# Substitutions in a minibinder against pyridoxal phosphate homeostasis protein

A lysine that normally anchors the cofactor marks the site examined here on pyridoxal phosphate homeostasis protein from Bacillota. The binder was an 84-residue minibinder. All structures and outcomes came from computational prediction, and real binding may differ.

Target sequence: MSIKENIELLKQDVKRVCEGCNRDSKDIIIVAVTKTVNIQGMKEAIECGLTDIGENRVQEMMDKIESFDESVNWHMIGHLQRNKVKYIIDKVNLIHSLDGVKLADEIQRQSIKHNKMTDVLIEVNIGDEDTKFGIKPDEITSFARTIAGYSNIRLRGLMTVAPFETEPEKVRPLMKMMHQKYIELKLLNLENTLIDTLSMGMSNDYRIALEEGATMIRVGSLIFGERS

Starting binder: QRMSFEEIAREARRLPEEEGLRVLRRVLEAEGVNIEDLDEEDFLSMFVEVFGDPDELEDLPPAEREATRRLRRRALEEFRRAKQ

Predicted starting complex, target first:
Amino acid sequence: MSIKENIELLKQDVKRVCEGCNRDSKDIIIVAVTKTVNIQGMKEAIECGLTDIGENRVQEMMDKIESFDESVNWHMIGHLQRNKVKYIIDKVNLIHSLDGVKLADEIQRQSIKHNKMTDVLIEVNIGDEDTKFGIKPDEITSFARTIAGYSNIRLRGLMTVAPFETEPEKVRPLMKMMHQKYIELKLLNLENTLIDTLSMGMSNDYRIALEEGATMIRVGSLIFGERS
Amino acid sequence: QRMSFEEIAREARRLPEEEGLRVLRRVLEAEGVNIEDLDEEDFLSMFVEVFGDPDELEDLPPAEREATRRLRRRALEEFRRAKQ
């Protein structure tokens, strides 16, 4: 099945799920996860209207950015090491993986150097597992207040990487909790923030993510196939 | 050899657990990293650079996913002991 056919099916299913839970699918952003995808495959997805591109590794993003124009929104969805911020800060549109003050400091420093306002999401360790990245769920509010104090960082919301489950319904409680935390953050109405993004749900569990209030899903294999 | 980053990670994920731990130690040594200066987040970042994130990799065979999760837990436990 072609990339175009895959995207048409994905869009139809997103619309169906959103209608089933009284949401407008036009409010959902689909981030095409392009790790290991060549430039031609990416251009095919962009031609189908998926202009939000997610990369996991800084070097892969750097290698690809030069092949596209400003119509593409670049998302850093993988863990971002402090020493690599300088390579992408000028071009990145949204960093999903903000998970500590040391990283925020470096994003701020590089944003000042480039005279830029940088949009970020707080990555949440929603399962509170000590082997995973992210802010603990009970620390979200205090961390968000800290982030709101940076002049060149704009907090846009939350992101999580839920555990992969062969039965996707098993992640629903965690996604409910993410939505609860997202609404709590939004209601704080912090200065220097624009809380409009809840990034959760991947190829295996995006339907549940949409039902539980995701505004942004991150899909790779359903678009590009396995082993790409 | 001209393997992509993902091809290298794929080969690393298939190693027996003890060999995986050994590879991780060698990567830390090659980077000149003093374990006393590393926090847990930095350590897990190095793990993800070598093996990938088993919860983000959509196409990972179930056995490799579970083995990688186990290796991650073992590696973190060893890191914590070394910091004591």

## 1. R80H

R80H was predicted to bind worse than the starting design. The arginine, in binder helix 4, had formed a salt bridge with target D130. The variant could not be placed reliably, but histidine, shorter and mostly neutral, probably could not sustain that pairing.

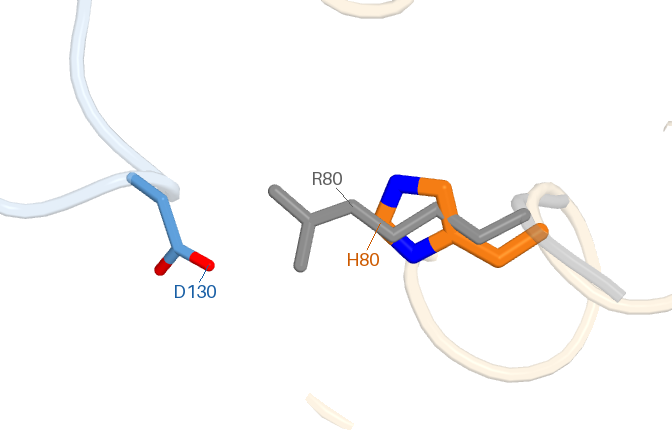
R80H overlaid on the earlier pose near target D130, with the old side chain gray, the new one orange and target residues blue. These views use one predicted model apiece and draw its polar contacts as dashes; the description keeps to bonds found in a majority of the models.

## 2. E58A

With E58A, predicted binding was worse. This loop glutamate had hydrogen-bonded to the backbone and side chains of target S203 and S221. The variant's position was uncertain, though a methyl side chain can make no such bonds.

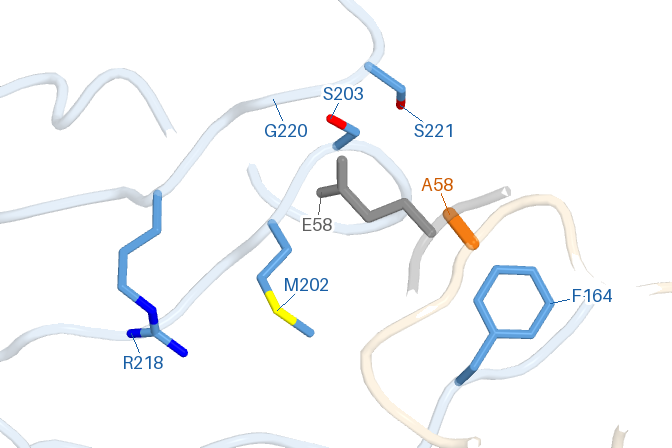
E58A with target M202, S203, G220 and S221.

## 3. S4T/F5E/R65Y

S4T/F5E/R65Y was predicted to bind better and became the current lead. Binder position 4 stayed without a stable contact, and E5 in helix 1 lay against target R57, as the phenylalanine had. Y65 in helix 4 kept the contact with target F164 and added a hydrogen bond to its backbone. Binder E6 gained a salt bridge to target R57 while binder E49 lost one. No single substitution could be credited.

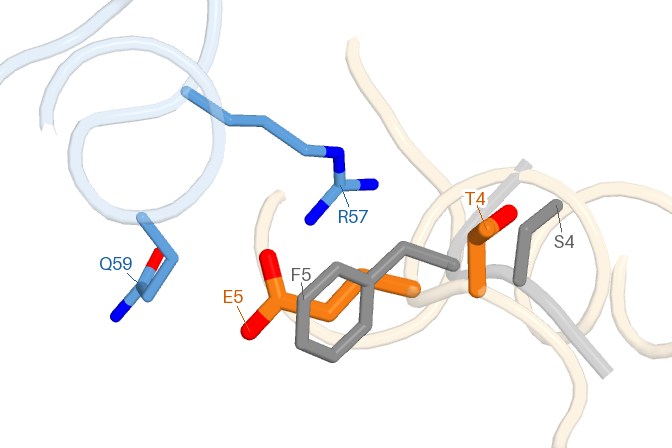
F5E and S4T with target R57 and Q59.

## 4. D55Q

Predicted binding was far worse with D55Q. The loop aspartate had formed a salt bridge with target K132. No dependable complex emerged, but the loss of negative charge was a plausible cause.

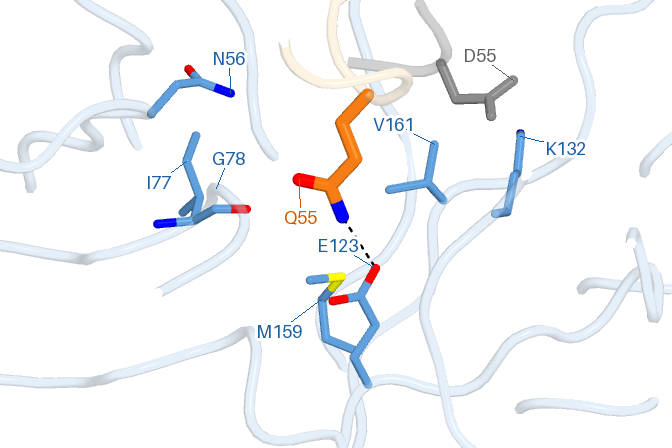
D55Q with target residues including K132 and V161.

## 5. E58M/Y65R

E58M/Y65R was predicted to bind far worse, and its placement was unresolved. Methionine could not reproduce the hydrogen bonds from binder E58 to the backbone of target S203, G220 and S221. Arginine replaced the ring that had rested on target F164. Either loss may have mattered.

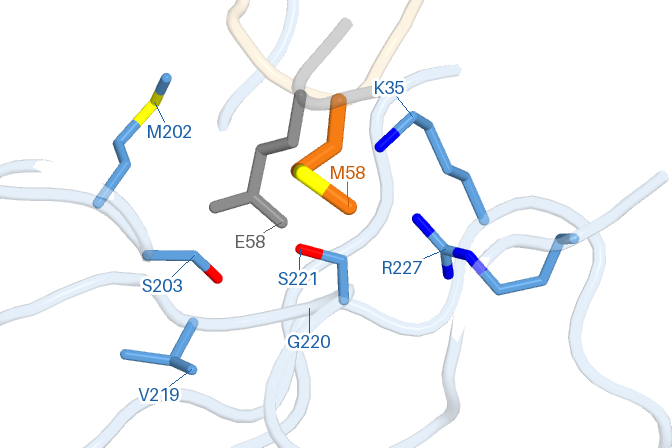
E58M overlaid on the earlier pose near target S203, G220 and S221.

## 6. R69E

R69E was predicted to bind far better, making it the current lead. This helix 4 position exchanged a salt bridge with target E129 for a hydrogen bond to target T131. Binder E58 also gained contacts with target S203, N204 and R227. An acid may have suited the neighborhood of target K132, although the local exchange alone did not explain so large a gain.

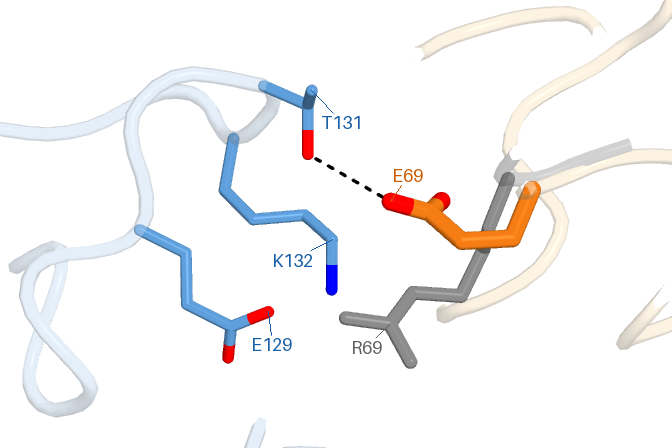
R69E with target E129, T131 and K132.

## 7. R10K/E56L

R10K/E56L improved predicted binding and was carried forward. In helix 1, K10 only grazed target S228, which the arginine had lain against. In the loop, leucine gave up a hydrogen bond to target N56 and nestled against that residue and V161, suggesting that a nonpolar side chain suited the spot. Binder S45 and E49 gained contacts with target Q81. The two substitutions were not tested separately.

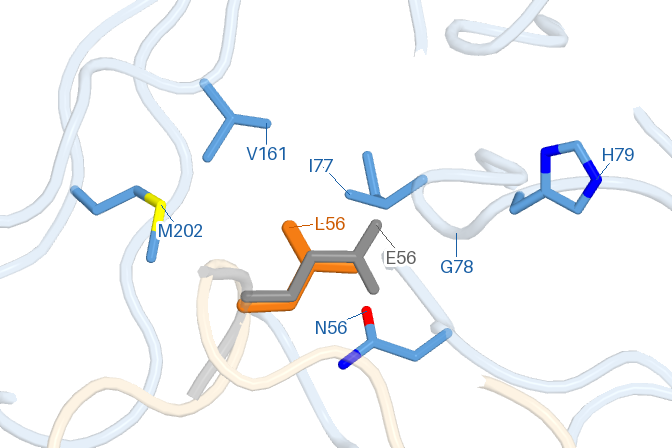
E56L with target residues including N56 and V161.

## 8. E6R

E6R was predicted to bind worse than the current lead. This helix 1 position still touched target T36 but lost its salt bridge to target R57. Binder E5 took over the pairing, which apparently did not compensate for the charge reversal.

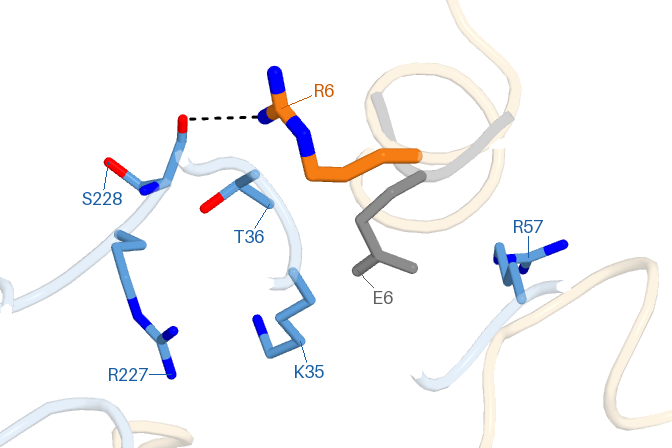
E6R with target K35, T36 and R57.

## 9. E6R/D55Q/L56E

For E6R/D55Q/L56E, the prediction was far worse binding. Binder R6 paired with target E60 but sat near the like-charged R57. Binder Q55 left target K132 for K35, I77 and R218, while binder E56 traded target V161 for a salt bridge with R57. The new polar contacts seemed a poor replacement for the old ones.

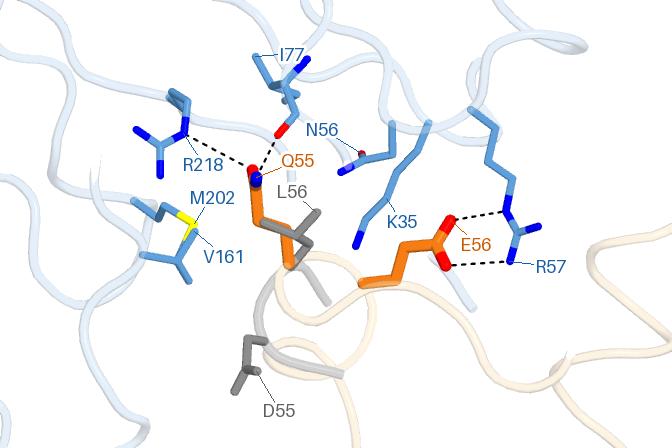
D55Q and L56E with target K35, N56, R57, I77 and R218.

## 10. E6R/L56E

E6R/L56E was predicted to bind far worse. Binder R6 lay close to the positive charge of target R57. Binder E56 hydrogen-bonded to target N56 and K35 but lacked the leucine's contact with V161. The decline exceeded that of E6R alone, supporting a preference for leucine here.

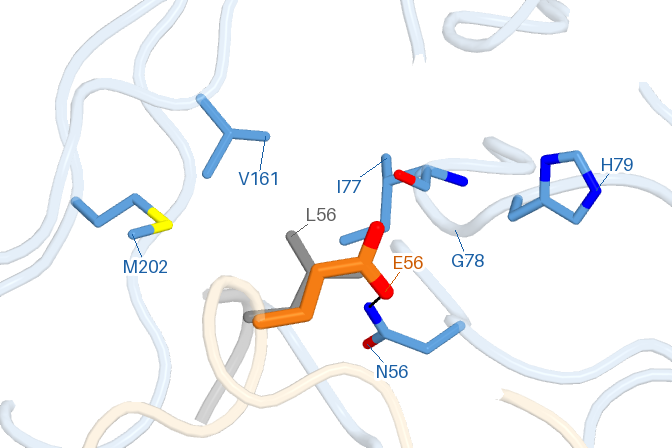
L56E with target residues including N56 and V161.

## 11. D55Q

On the current lead, D55Q was predicted to bind far worse. Glutamine still touched target K132 and reached V161 and the A162 backbone, but could not form the salt bridge. Binder E69 paired with that lysine instead, releasing target T131. As in trial 4, a neutral amide appeared inadequate.

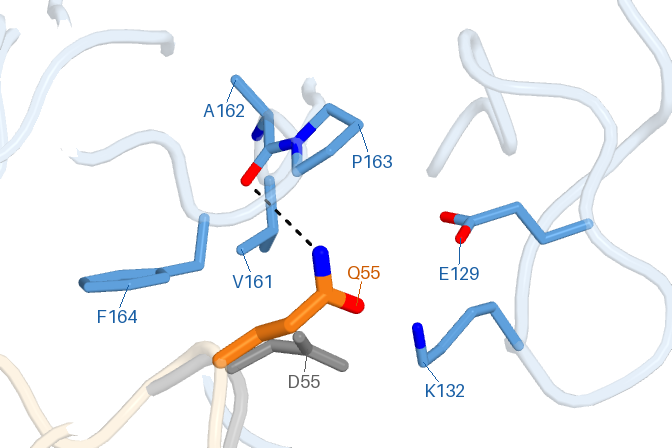
D55Q with target K132, V161 and A162.

## 12. E6R/D42E/E49Q

Binding was predicted to be worse with E6R/D42E/E49Q. Binder R6 again lay between an attractive E60 and a repulsive R57 on the target. In helix 3, E42 preserved the salt bridge to target R82, whereas Q49 lost the one to target K84 and hydrogen-bonded to Q81. E6R alone had been unfavorable, so the effect of the other two remained unclear.

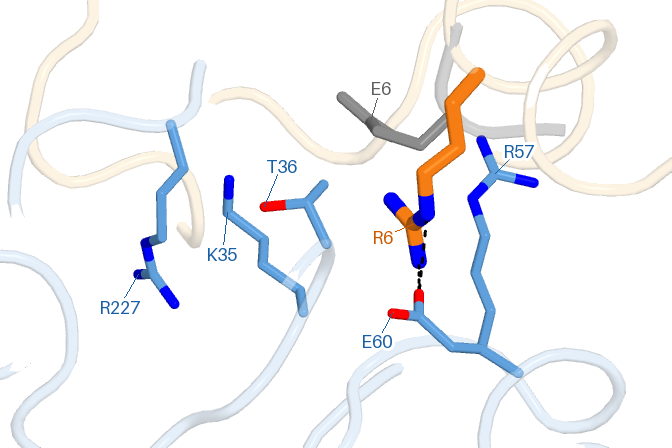
E6R with target T36, R57 and E60.

## 13. E6R/D55Q

E6R/D55Q was predicted to bind far worse. Binder R6 touched target T36 and S228, and binder Q55 hydrogen-bonded to the backbone of target V161. Both original salt bridges, to target R57 and K132, were gone, and replacements from binder E49 and E69 did not appear to make up for them.

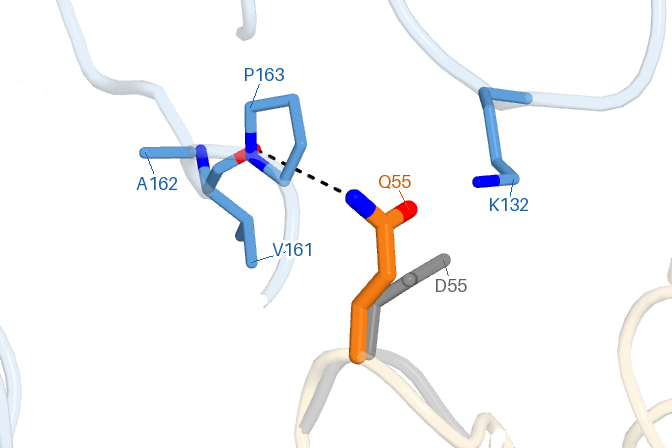
D55Q with target K132 and V161.

## 14. D55E/E58D/L76I

D55E/E58D/L76I conserved every charge yet was predicted to bind far worse. Binder E55 kept the salt bridge to target K132. Binder D58 still bonded to target S203, G220 and S221, but no longer to the S203 backbone. In helix 4, I76 retained target T131 and lost D130. Side-chain length or shape may have mattered, but the contacts did not identify a cause.

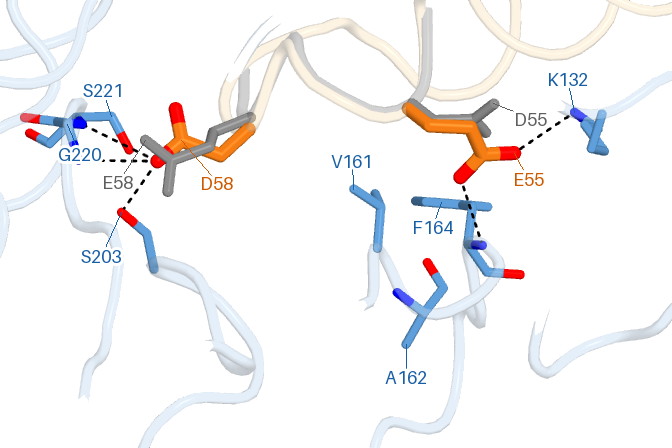
E58D and D55E with target K132, S203, G220 and S221.

## 15. L44E/M46I/Y65R

Far worse binding was predicted for L44E/M46I/Y65R. In helix 3, E44 lost the leucine's contact with target T131 and set a charge against F133, while position 46 remained at the fringe of target Q81. Binder R65 still met target F164, without an aromatic ring. Poorer nonpolar contact was a plausible explanation, though no substitution was isolated.

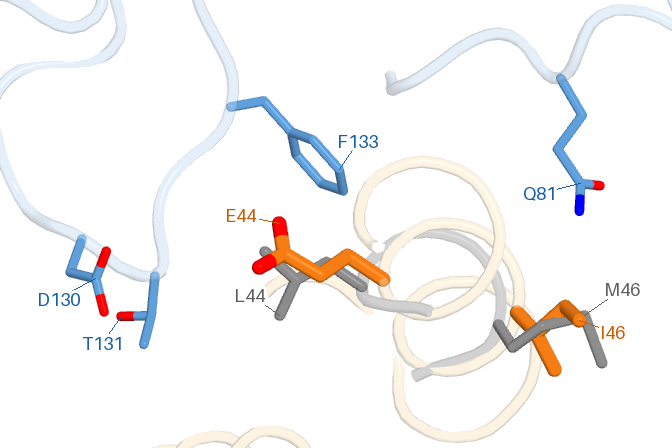
L44E and M46I with target Q81, T131 and F133.

## 16. D55E/L56Q/L57Y

D55E/L56Q/L57Y was predicted to bind far worse. In the binder loop, E55 stayed paired with target K132, and Y57 lay against target K35 as leucine had. Binder Q56 abandoned target N56 and V161 for a hydrogen bond to the I77 backbone. That loss, the longer acid or the bulkier ring could each have contributed.

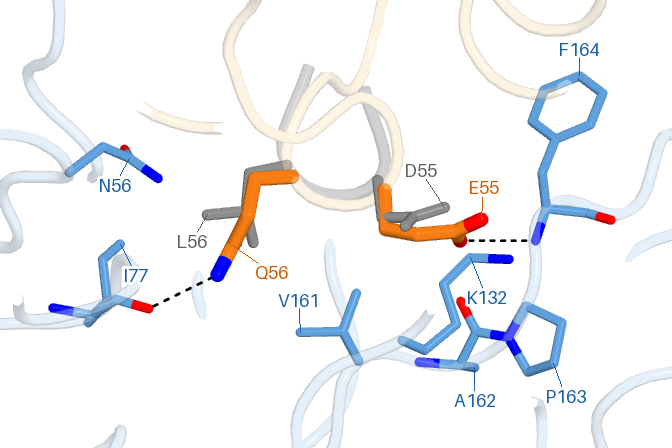
D55E and L56Q with target N56, I77, K132 and V161.

## Final design

The best design came from trial 7 and carried S4T/F5E/R10K/E56L/R65Y/R69E. It was predicted to bind far better than the start, with a confidently modelled interface.

Final binder: QRMTEEEIAKEARRLPEEEGLRVLRRVLEAEGVNIEDLDEEDFLSMFVEVFGDPDLLEDLPPAEYEATERLRRRALEEFRRAKQ

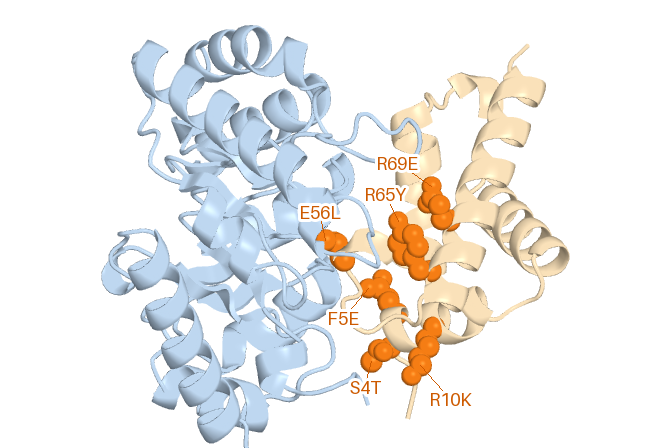
The final complex, with the target pale blue, the binder pale orange and the substituted side chains as orange spheres.

## What the target wants

The predictions favored acids at several binder positions: D55 against target K132, E58 against the backbone of target S203, G220 and S221, E6 beside target R57, and E69 at target T131. Binder R80 supplied a favorable opposite charge for target D130.

Nonpolar contacts came from binder L56 at target V161, L44 at target F133 and Y65 at target F164, although these were only changed in combinations. Salt bridges from binder D42 and E49 to target R82 and K84 were also present, but their value was not isolated.

The predictions argued against neutralizing binder positions 55 and 58, placing arginine at 6 or 69, shortening 80 to histidine, or making 56 polar. Even swaps between aspartate and glutamate in the loop appeared only in poorly faring variants, so keeping both the charge and the length of those acids was the best-supported choice.